Student: How does a small protein grip a site where greasy side chains and exposed loop backbone lie among charged residues? The target is a MOSC domain-containing protein from Sulfurovum.

Target sequence: MKKVGKVCALFTLDKEIKAPYRQTLLTLDCQGIHDDKHYGSMMERTVLISSTESYTLIKEKIGILIPYGYLGKNLLIDFNPCNLPLGTQLKIGDTLLEIMQNCTLYNHLSTLNKRIPKLLKDDRGIFAKVVQLGHIHQEDTIFLLDTAS

Starting minibinder: MAELIEFIQRKSKKGNYILGFIYKRDDGSFKAVIYNTDKEGKDFERLATIKSDDLDELERLVLERLDEYAEKF

Predicted structure:
Amino acid sequence: MKKVGKVCALFTLDKEIKAPYRQTLLTLDCQGIHDDKHYGSMMERTVLISSTESYTLIKEKIGILIPYGYLGKNLLIDFNPCNLPLGTQLKIGDTLLEIMQNCTLYNHLSTLNKRIPKLLKDDRGIFAKVVQLGHIHQEDTIFLLDTAS
Amino acid sequence: MAELIEFIQRKSKKGNYILGFIYKRDDGSFKAVIYNTDKEGKDFERLATIKSDDLDELERLVLERLDEYAEKF
């Protein structure tokens, strides 16, 4: 089990309001994140992970600051997860998450700035499913599990 | 339901960011929220909420407040 990063911020997303809610803790079960709009949806798409690298890229290339959470993901981490293979398992807090596919089609970002959707082509975030339920806290360490368990 | 229709920002005198978000609400009214955030977008605090039935008025009030906060923070 190898340390690969940390949780920088946590958010739940509202079905009605397009603003994220900052949280210090998320509660996860097999249906996803409690109080989140994706809870009880497709298991492979219930947890959304983004990287601080996406926010940095926007600031460096466009010159604007997007507040954390406004790229529309639940779990903000300090490394880019989009190159992790399908089925990669991450231990985060009490939970075990399994990496699914990259996020696609995120047109809400054009309201923030029209250049963002294209700029983040390889940095749009990634879906995960919950393998082991539990809690994730802000600043939790992220461990990559070995495939030869 | 509220739909984000405008996002505006100013860099403050001290290097923070003052962010304005304008939403259209289901009842046809508008709401703006203004934040101060650190230089990295990690932490932010709400400075104001402004409601109006007139989008042009709200945009003017938001721009005025952003400019004022940018000089303050």

Tutor: It has to cover the greasy parts while giving polar groups partners or access to water. All structures and binding effects here are computed by a model, not measured. Each mutant is compared with the working design, the best so far. Numbered residues are the binder's unless called the target's.

Student: Loop residue K42 lies against target Y68, and its backbone hydrogen-bonds to target R22. Does K42->A reduce predicted affinity?

Tutor: No, affinity seems to increase, so this becomes the working design. Alanine keeps both contacts, and probably benefits from removing a positive charge near the target's arginine.

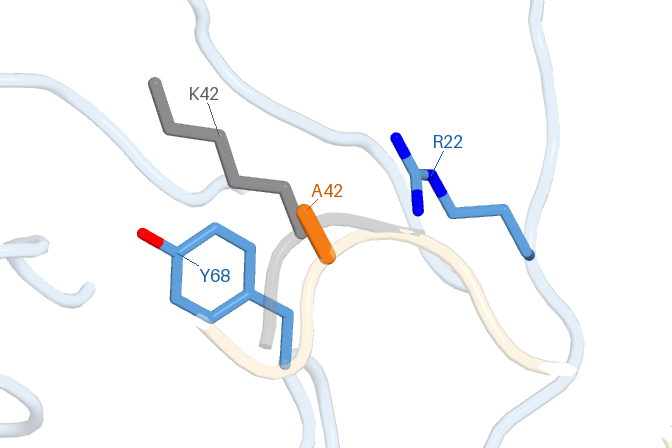
K42->A beside target R22 and Y68, with the old side chain gray, the new one orange and target residues blue. These views use one predicted model apiece and draw its polar contacts as dashes; a bond that most other predictions lack is treated as absent in the text.

Student: In strand 1, A2 grazes target E16 and K18, and E6 grazes target T111. With A2->G and E6->F, does the modelled binder become less sticky?

Tutor: Yes, it is predicted to be less sticky. Both contacts stay faint, though L4 reaches target L112. Glycine may loosen the strand, but either replacement could be responsible.

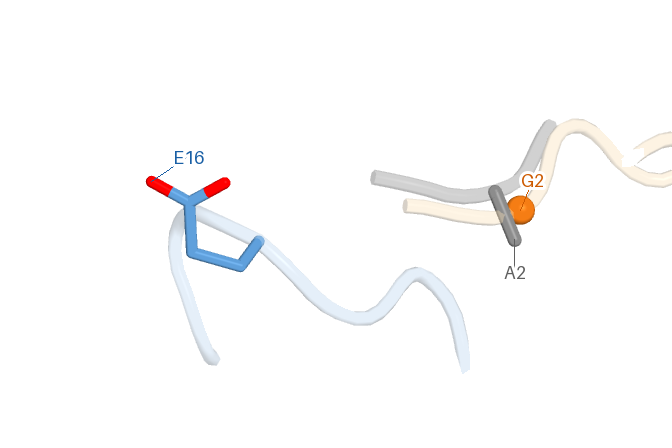
A2->G beside target E16.

Student: G41 shares a backbone hydrogen bond with target Y68. Would G41->Q, with E6->W near target T111, help or hurt?

Tutor: Hurt badly, in the prediction, leaving no reliable bound arrangement. The loop may need glycine's small size or flexibility, though tryptophan could also be at fault.

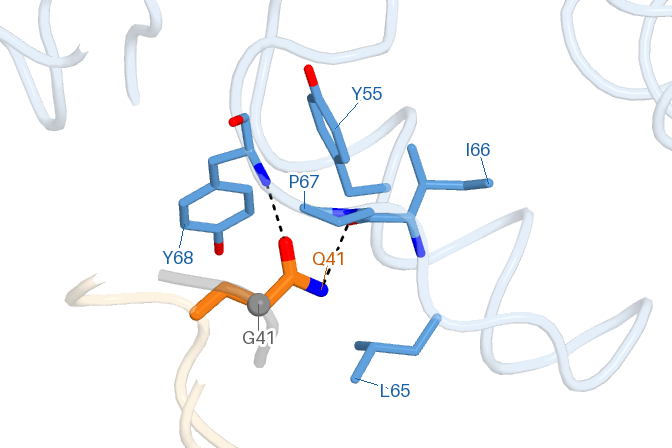
G41->Q with target Y55 and L65 through Y68.

Student: F21, in strand 2, rests on target P67 and Y70. Does F21->I improve recognition?

Tutor: No, predicted recognition worsens sharply, and the binder's placement becomes uncertain. Isoleucine is also greasy, so the ring's shape and reach probably matter.

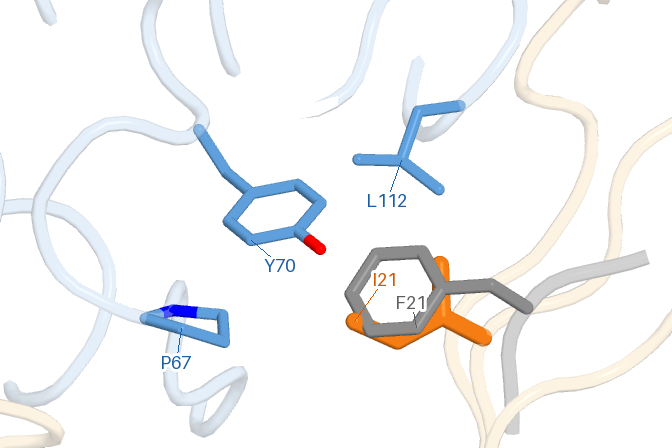
F21->I with target P67, Y70 and L112.

Student: F44, in strand 4, also meets target P67 and Y70. Does F44->Y make binding less effective?

Tutor: No, more effective by prediction, and it joins the working design. The ring keeps its contacts, and a new hydrogen bond to target Y68's backbone, presumably from the hydroxyl, likely explains the gain.

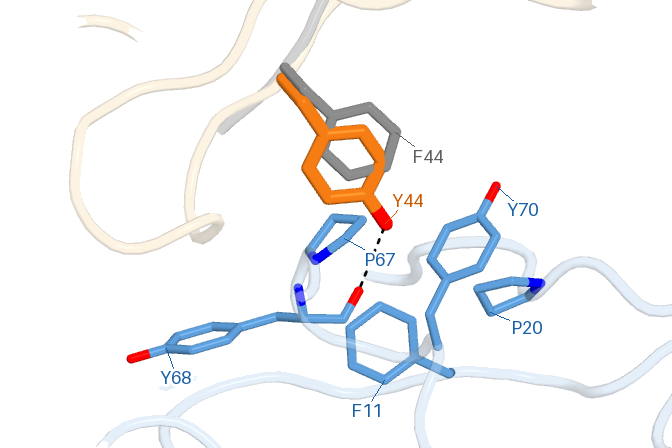
F44->Y among target F11, P20, P67, Y68 and Y70.

Student: F7 covers target I66 and L112, while F21 covers target P67 and Y70. Could F7->A with F21->V give a tighter hold?

Tutor: No, the expected hold is far looser. Valine keeps both partners, but alanine makes only glancing contacts, and neighbors rearrange. Losing two rings probably leaves too little greasy surface buried.

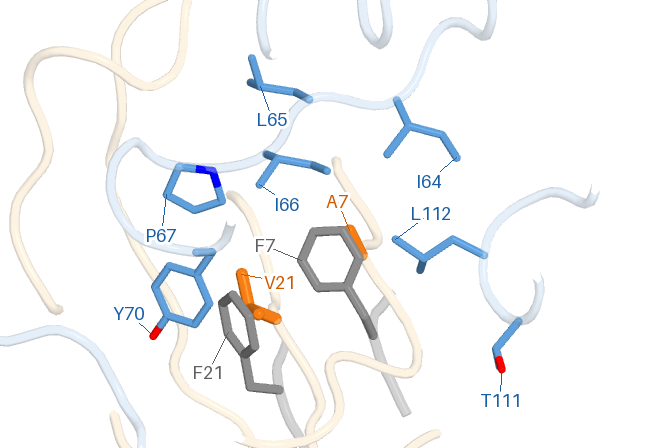
F7->A and F21->V with target I64 through P67, Y70, T111 and L112.

Student: K39's backbone hydrogen-bonds to target K59, and E40 brushes target L65, I66 and Y68. Do K39->P and E40->R reduce affinity?

Tutor: No, predicted affinity rises, and both are carried forward. Those contacts persist, and Y44 now also leans on target Y68. Proline may steady the loop, but the credit can't be divided.

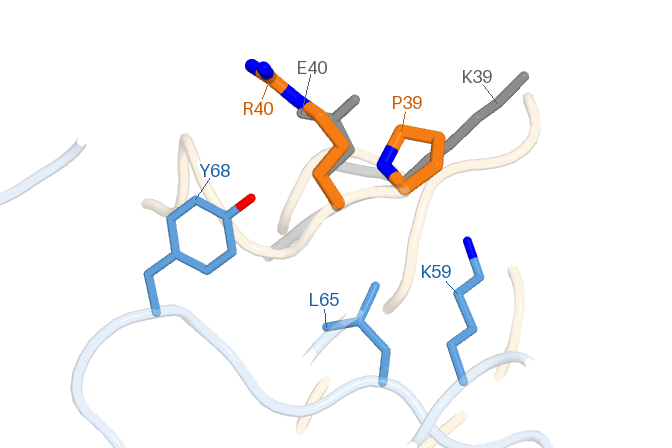
K39->P and E40->R near target K59, L65 and Y68.

Student: K31, in strand 3, has no lasting target contact. With K31->L, is the binder less sticky?

Tutor: No, about equally sticky in the model, so lysine stays. Leucine makes no lasting contact either, which probably explains the indifference.

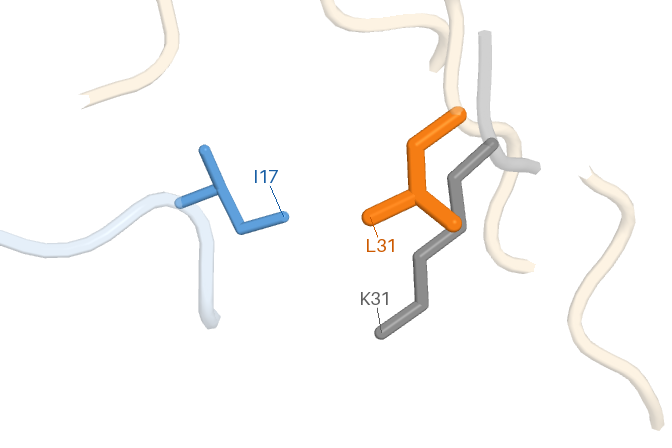
K31->L with target I17.

Student: P39 now supplies the backbone bond to target K59. Would P39->I help or hurt?

Tutor: It is predicted to hurt. The bond survives, so the contacts don't explain the loss; perhaps the loop misses proline's rigidity.

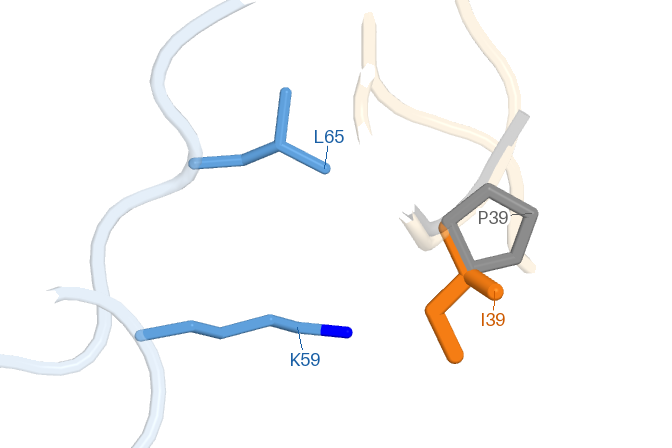
P39->I near target K59 and L65.

Student: In strand 2, Y17 touches target K59 and L65, and L19 touches target L65 and P67. Do Y17->F and L19->F improve recognition?

Tutor: No, computed recognition is much worse. F17 loses target K59, while F19 keeps its partners and F7 gains target P67. The missing hydroxyl or crowding at position 19 could be responsible.

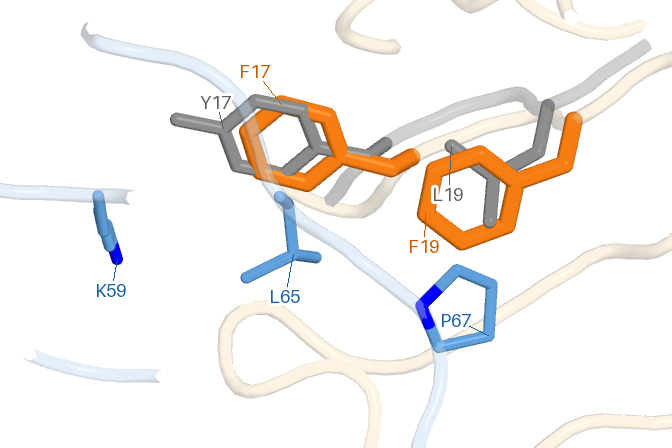
Y17->F and L19->F with target K59, L65 and P67.

Student: Suppose L19->F, over target L65 and P67, comes with R40->D, which skims target L65, I66 and Y68. Is binding less effective?

Tutor: Yes, far less effective in the prediction. Aspartate's contacts are faint, and Y17 loses target K59 even with its hydroxyl intact. That suggests F19 displaces its neighbors, although the charge reversal may contribute.

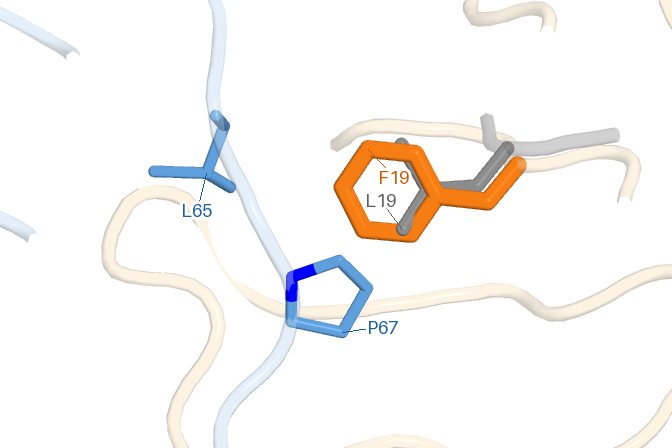
L19->F against target L65 and P67.

Student: Could F7->I, where the ring covers target I66 and L112, tighten the hold?

Tutor: No, the modelled hold is looser. Isoleucine keeps target L112 but loses target I66, and M1, L4 and Q9 also shed contacts. It is probably too short to span the patch.

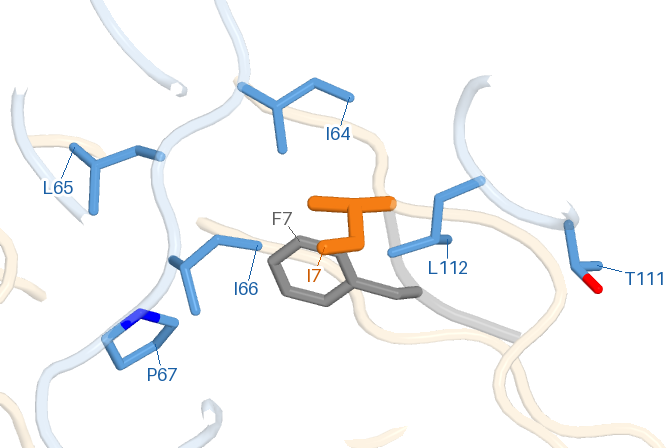
F7->I with target I64 through P67, T111 and L112.

Student: M1 lies against target E16. Does M1->D reduce affinity?

Tutor: No, predicted affinity seems steady, and methionine stays. Aspartate keeps the contact despite bringing like charges together, perhaps because water screens them at the chain's end.

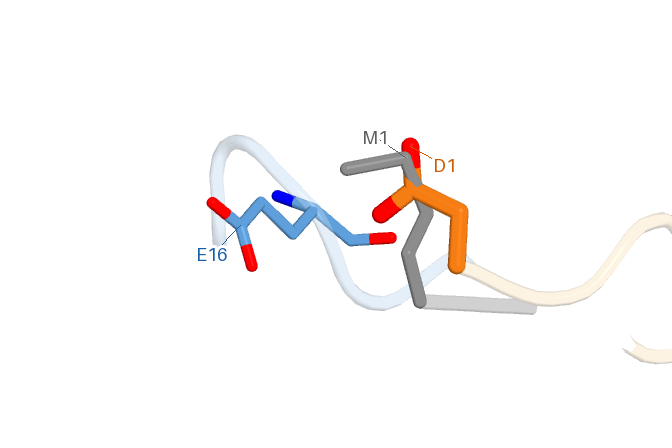
M1->D beside target E16.

Student: With P39->L, at the backbone bond to target K59, is the binder less sticky?

Tutor: Yes, less sticky by prediction. The bond again remains. As with isoleucine, extra greasy bulk seems a poor substitute for proline's constraint.

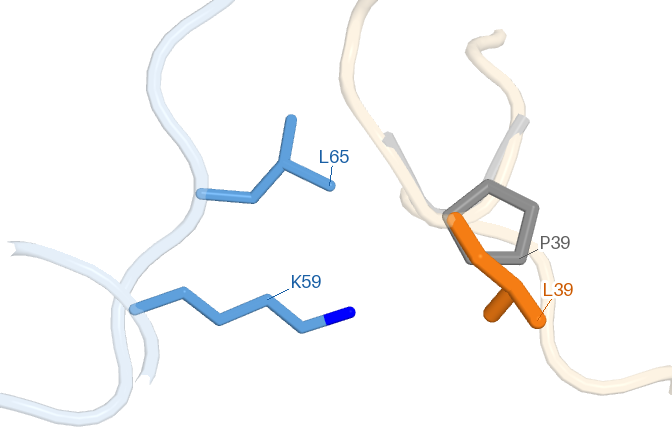
P39->L near target K59 and L65.

Student: A2 skims target E16 and K18, and F21 sits on target P67 and Y70. Would A2->P with F21->E help or hurt?

Tutor: Hurt, the model predicts. Proline grazes only target E16. Glutamate hydrogen-bonds to target Y70 but loses target P67, and Y35 loses its own bond to that tyrosine. The new bond may not repay the lost packing, though proline could also disturb strand 1.

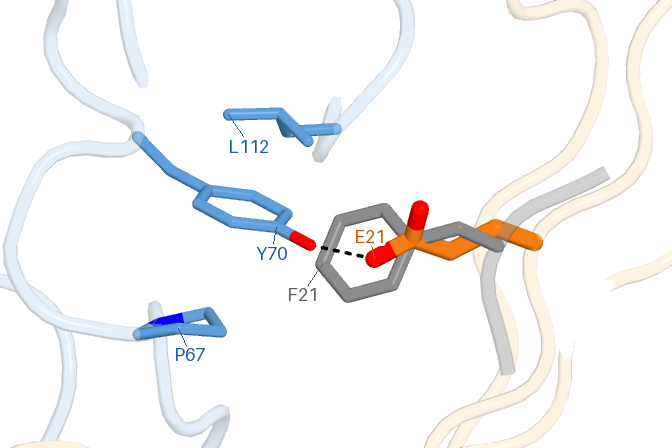
F21->E with target P67, Y70 and L112.

Student: Do E6->L, at the fringe by target T111, and L19->Y, on target L65 and P67, improve recognition?

Tutor: No, predicted recognition collapses, with no trustworthy complex. Crowding by another ring at position 19 is plausible, but every mutant with a greasy residue at position 6 has also lost ground.

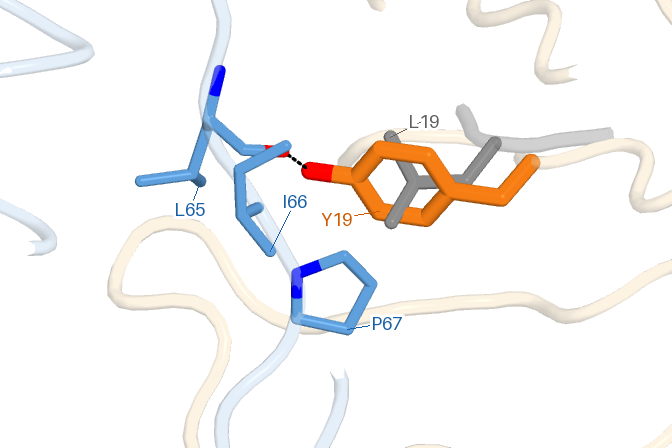
L19->Y with target L65, I66 and P67.

Student: L19 contacts target L65 and P67, while V33, in strand 3, has no steady target partner. Do L19->V and V33->I make binding less effective?

Tutor: No, predicted binding is more effective, and both enter the working design. Valine only brushes those partners, isoleucine still has none, and F7 gains target P67 as L4 loses target L112. Less bulk at 19 may let the sheet settle closer, or I33 may improve the binder's own packing.

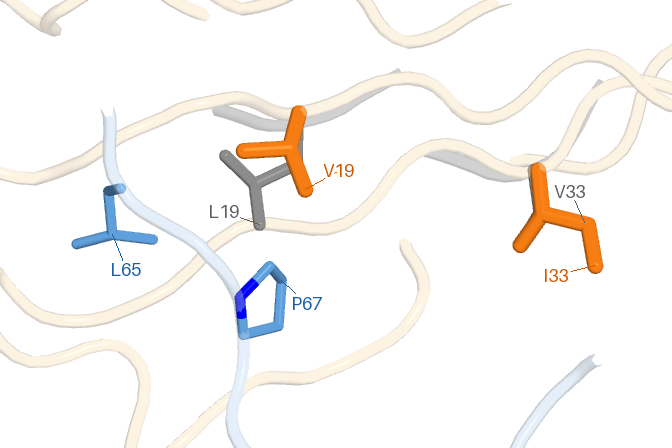
L19->V and V33->I with target L65 and P67.

Student: L4 touches target T111, and F7 now spans target I66, P67 and L112. Could L4->I with F7->K tighten the hold?

Tutor: No, the predicted hold loosens. Isoleucine adds target K18, Y70 and L112. Lysine keeps target I66 and bonds to target L65's backbone, but gives up the ring's other partners. A charge on this greasy patch may cost more than the new contacts return.

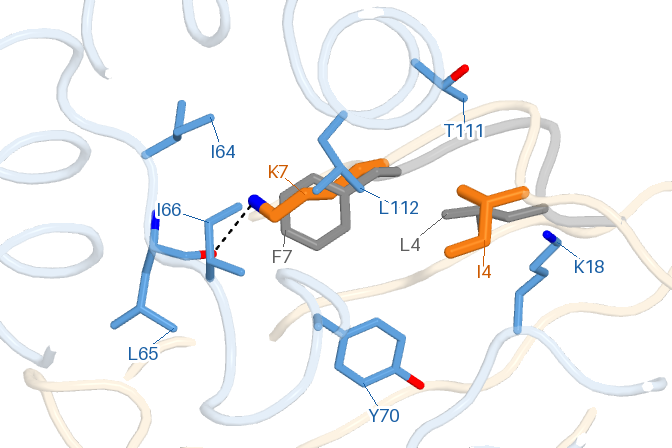
L4->I and F7->K with target K18, I64 through I66, Y70, T111 and L112.

Student: T37, in strand 3, touches target L65. Does T37->V with F7->M, over target I66, P67 and L112, reduce affinity?

Tutor: No, computed affinity is about level, so neither is kept. Methionine retains target I66 and L112, while valine keeps target L65 and picks up target P67. A long greasy chain may stand in for the ring, or valine may offset a loss.

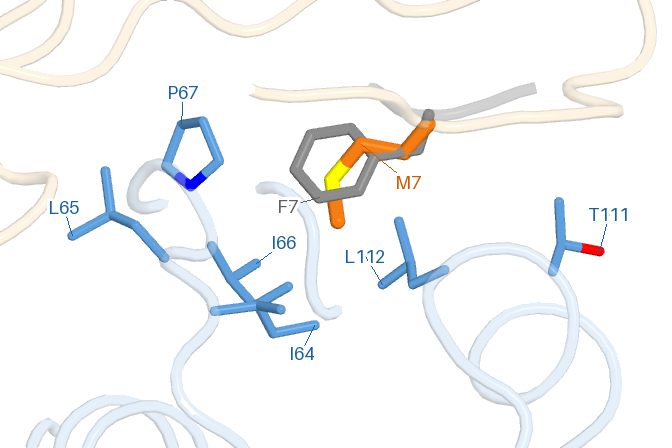
F7->M with target I64 through P67, T111 and L112.

Student: Which design is best overall?

Tutor: The one carrying L19->V, V33->I, K39->P, E40->R, K42->A and F44->Y. Its predicted binding is far better than the start's, and its interface is modelled with confidence.

Final sequence: MAELIEFIQRKSKKGNYIVGFIYKRDDGSFKAIIYNTDPRGADYERLATIKSDDLDELERLVLERLDEYAEKF

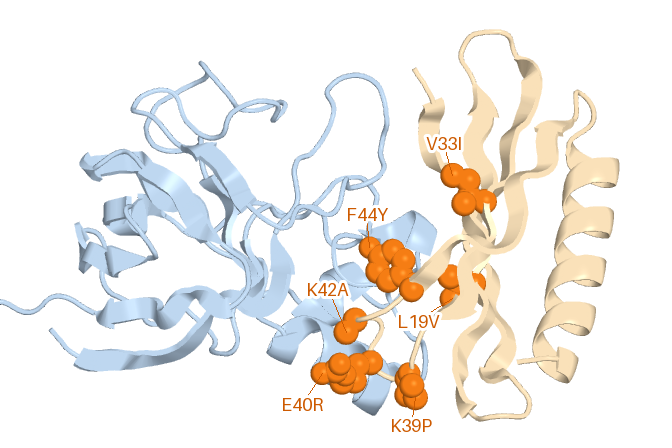
The final complex, with the target pale blue, the binder pale orange and side chains that differ from the start as orange spheres.

Student: What does this target want from a binder?

Tutor: The predictions favor greasy cover over target I64 through P67, Y70 and L112. That means a ring at 21, a ring or possibly methionine at 7, and a modest side chain at 19. Tyrosine at 44 combines packing with a hydrogen bond, while Y17 lies on target K59 and L65, and Y35 bonds to target Y70.

The favored design also pairs with the target's backbone through A2, Q9 and G41, in the last case from a loop with proline at 39 and alanine at 42. The predictions discourage short branched or charged side chains at 7 and 21, rings at 19, and leucine or isoleucine at 39. The cautions about charges and about position 19 are less certain, because they rest on paired replacements.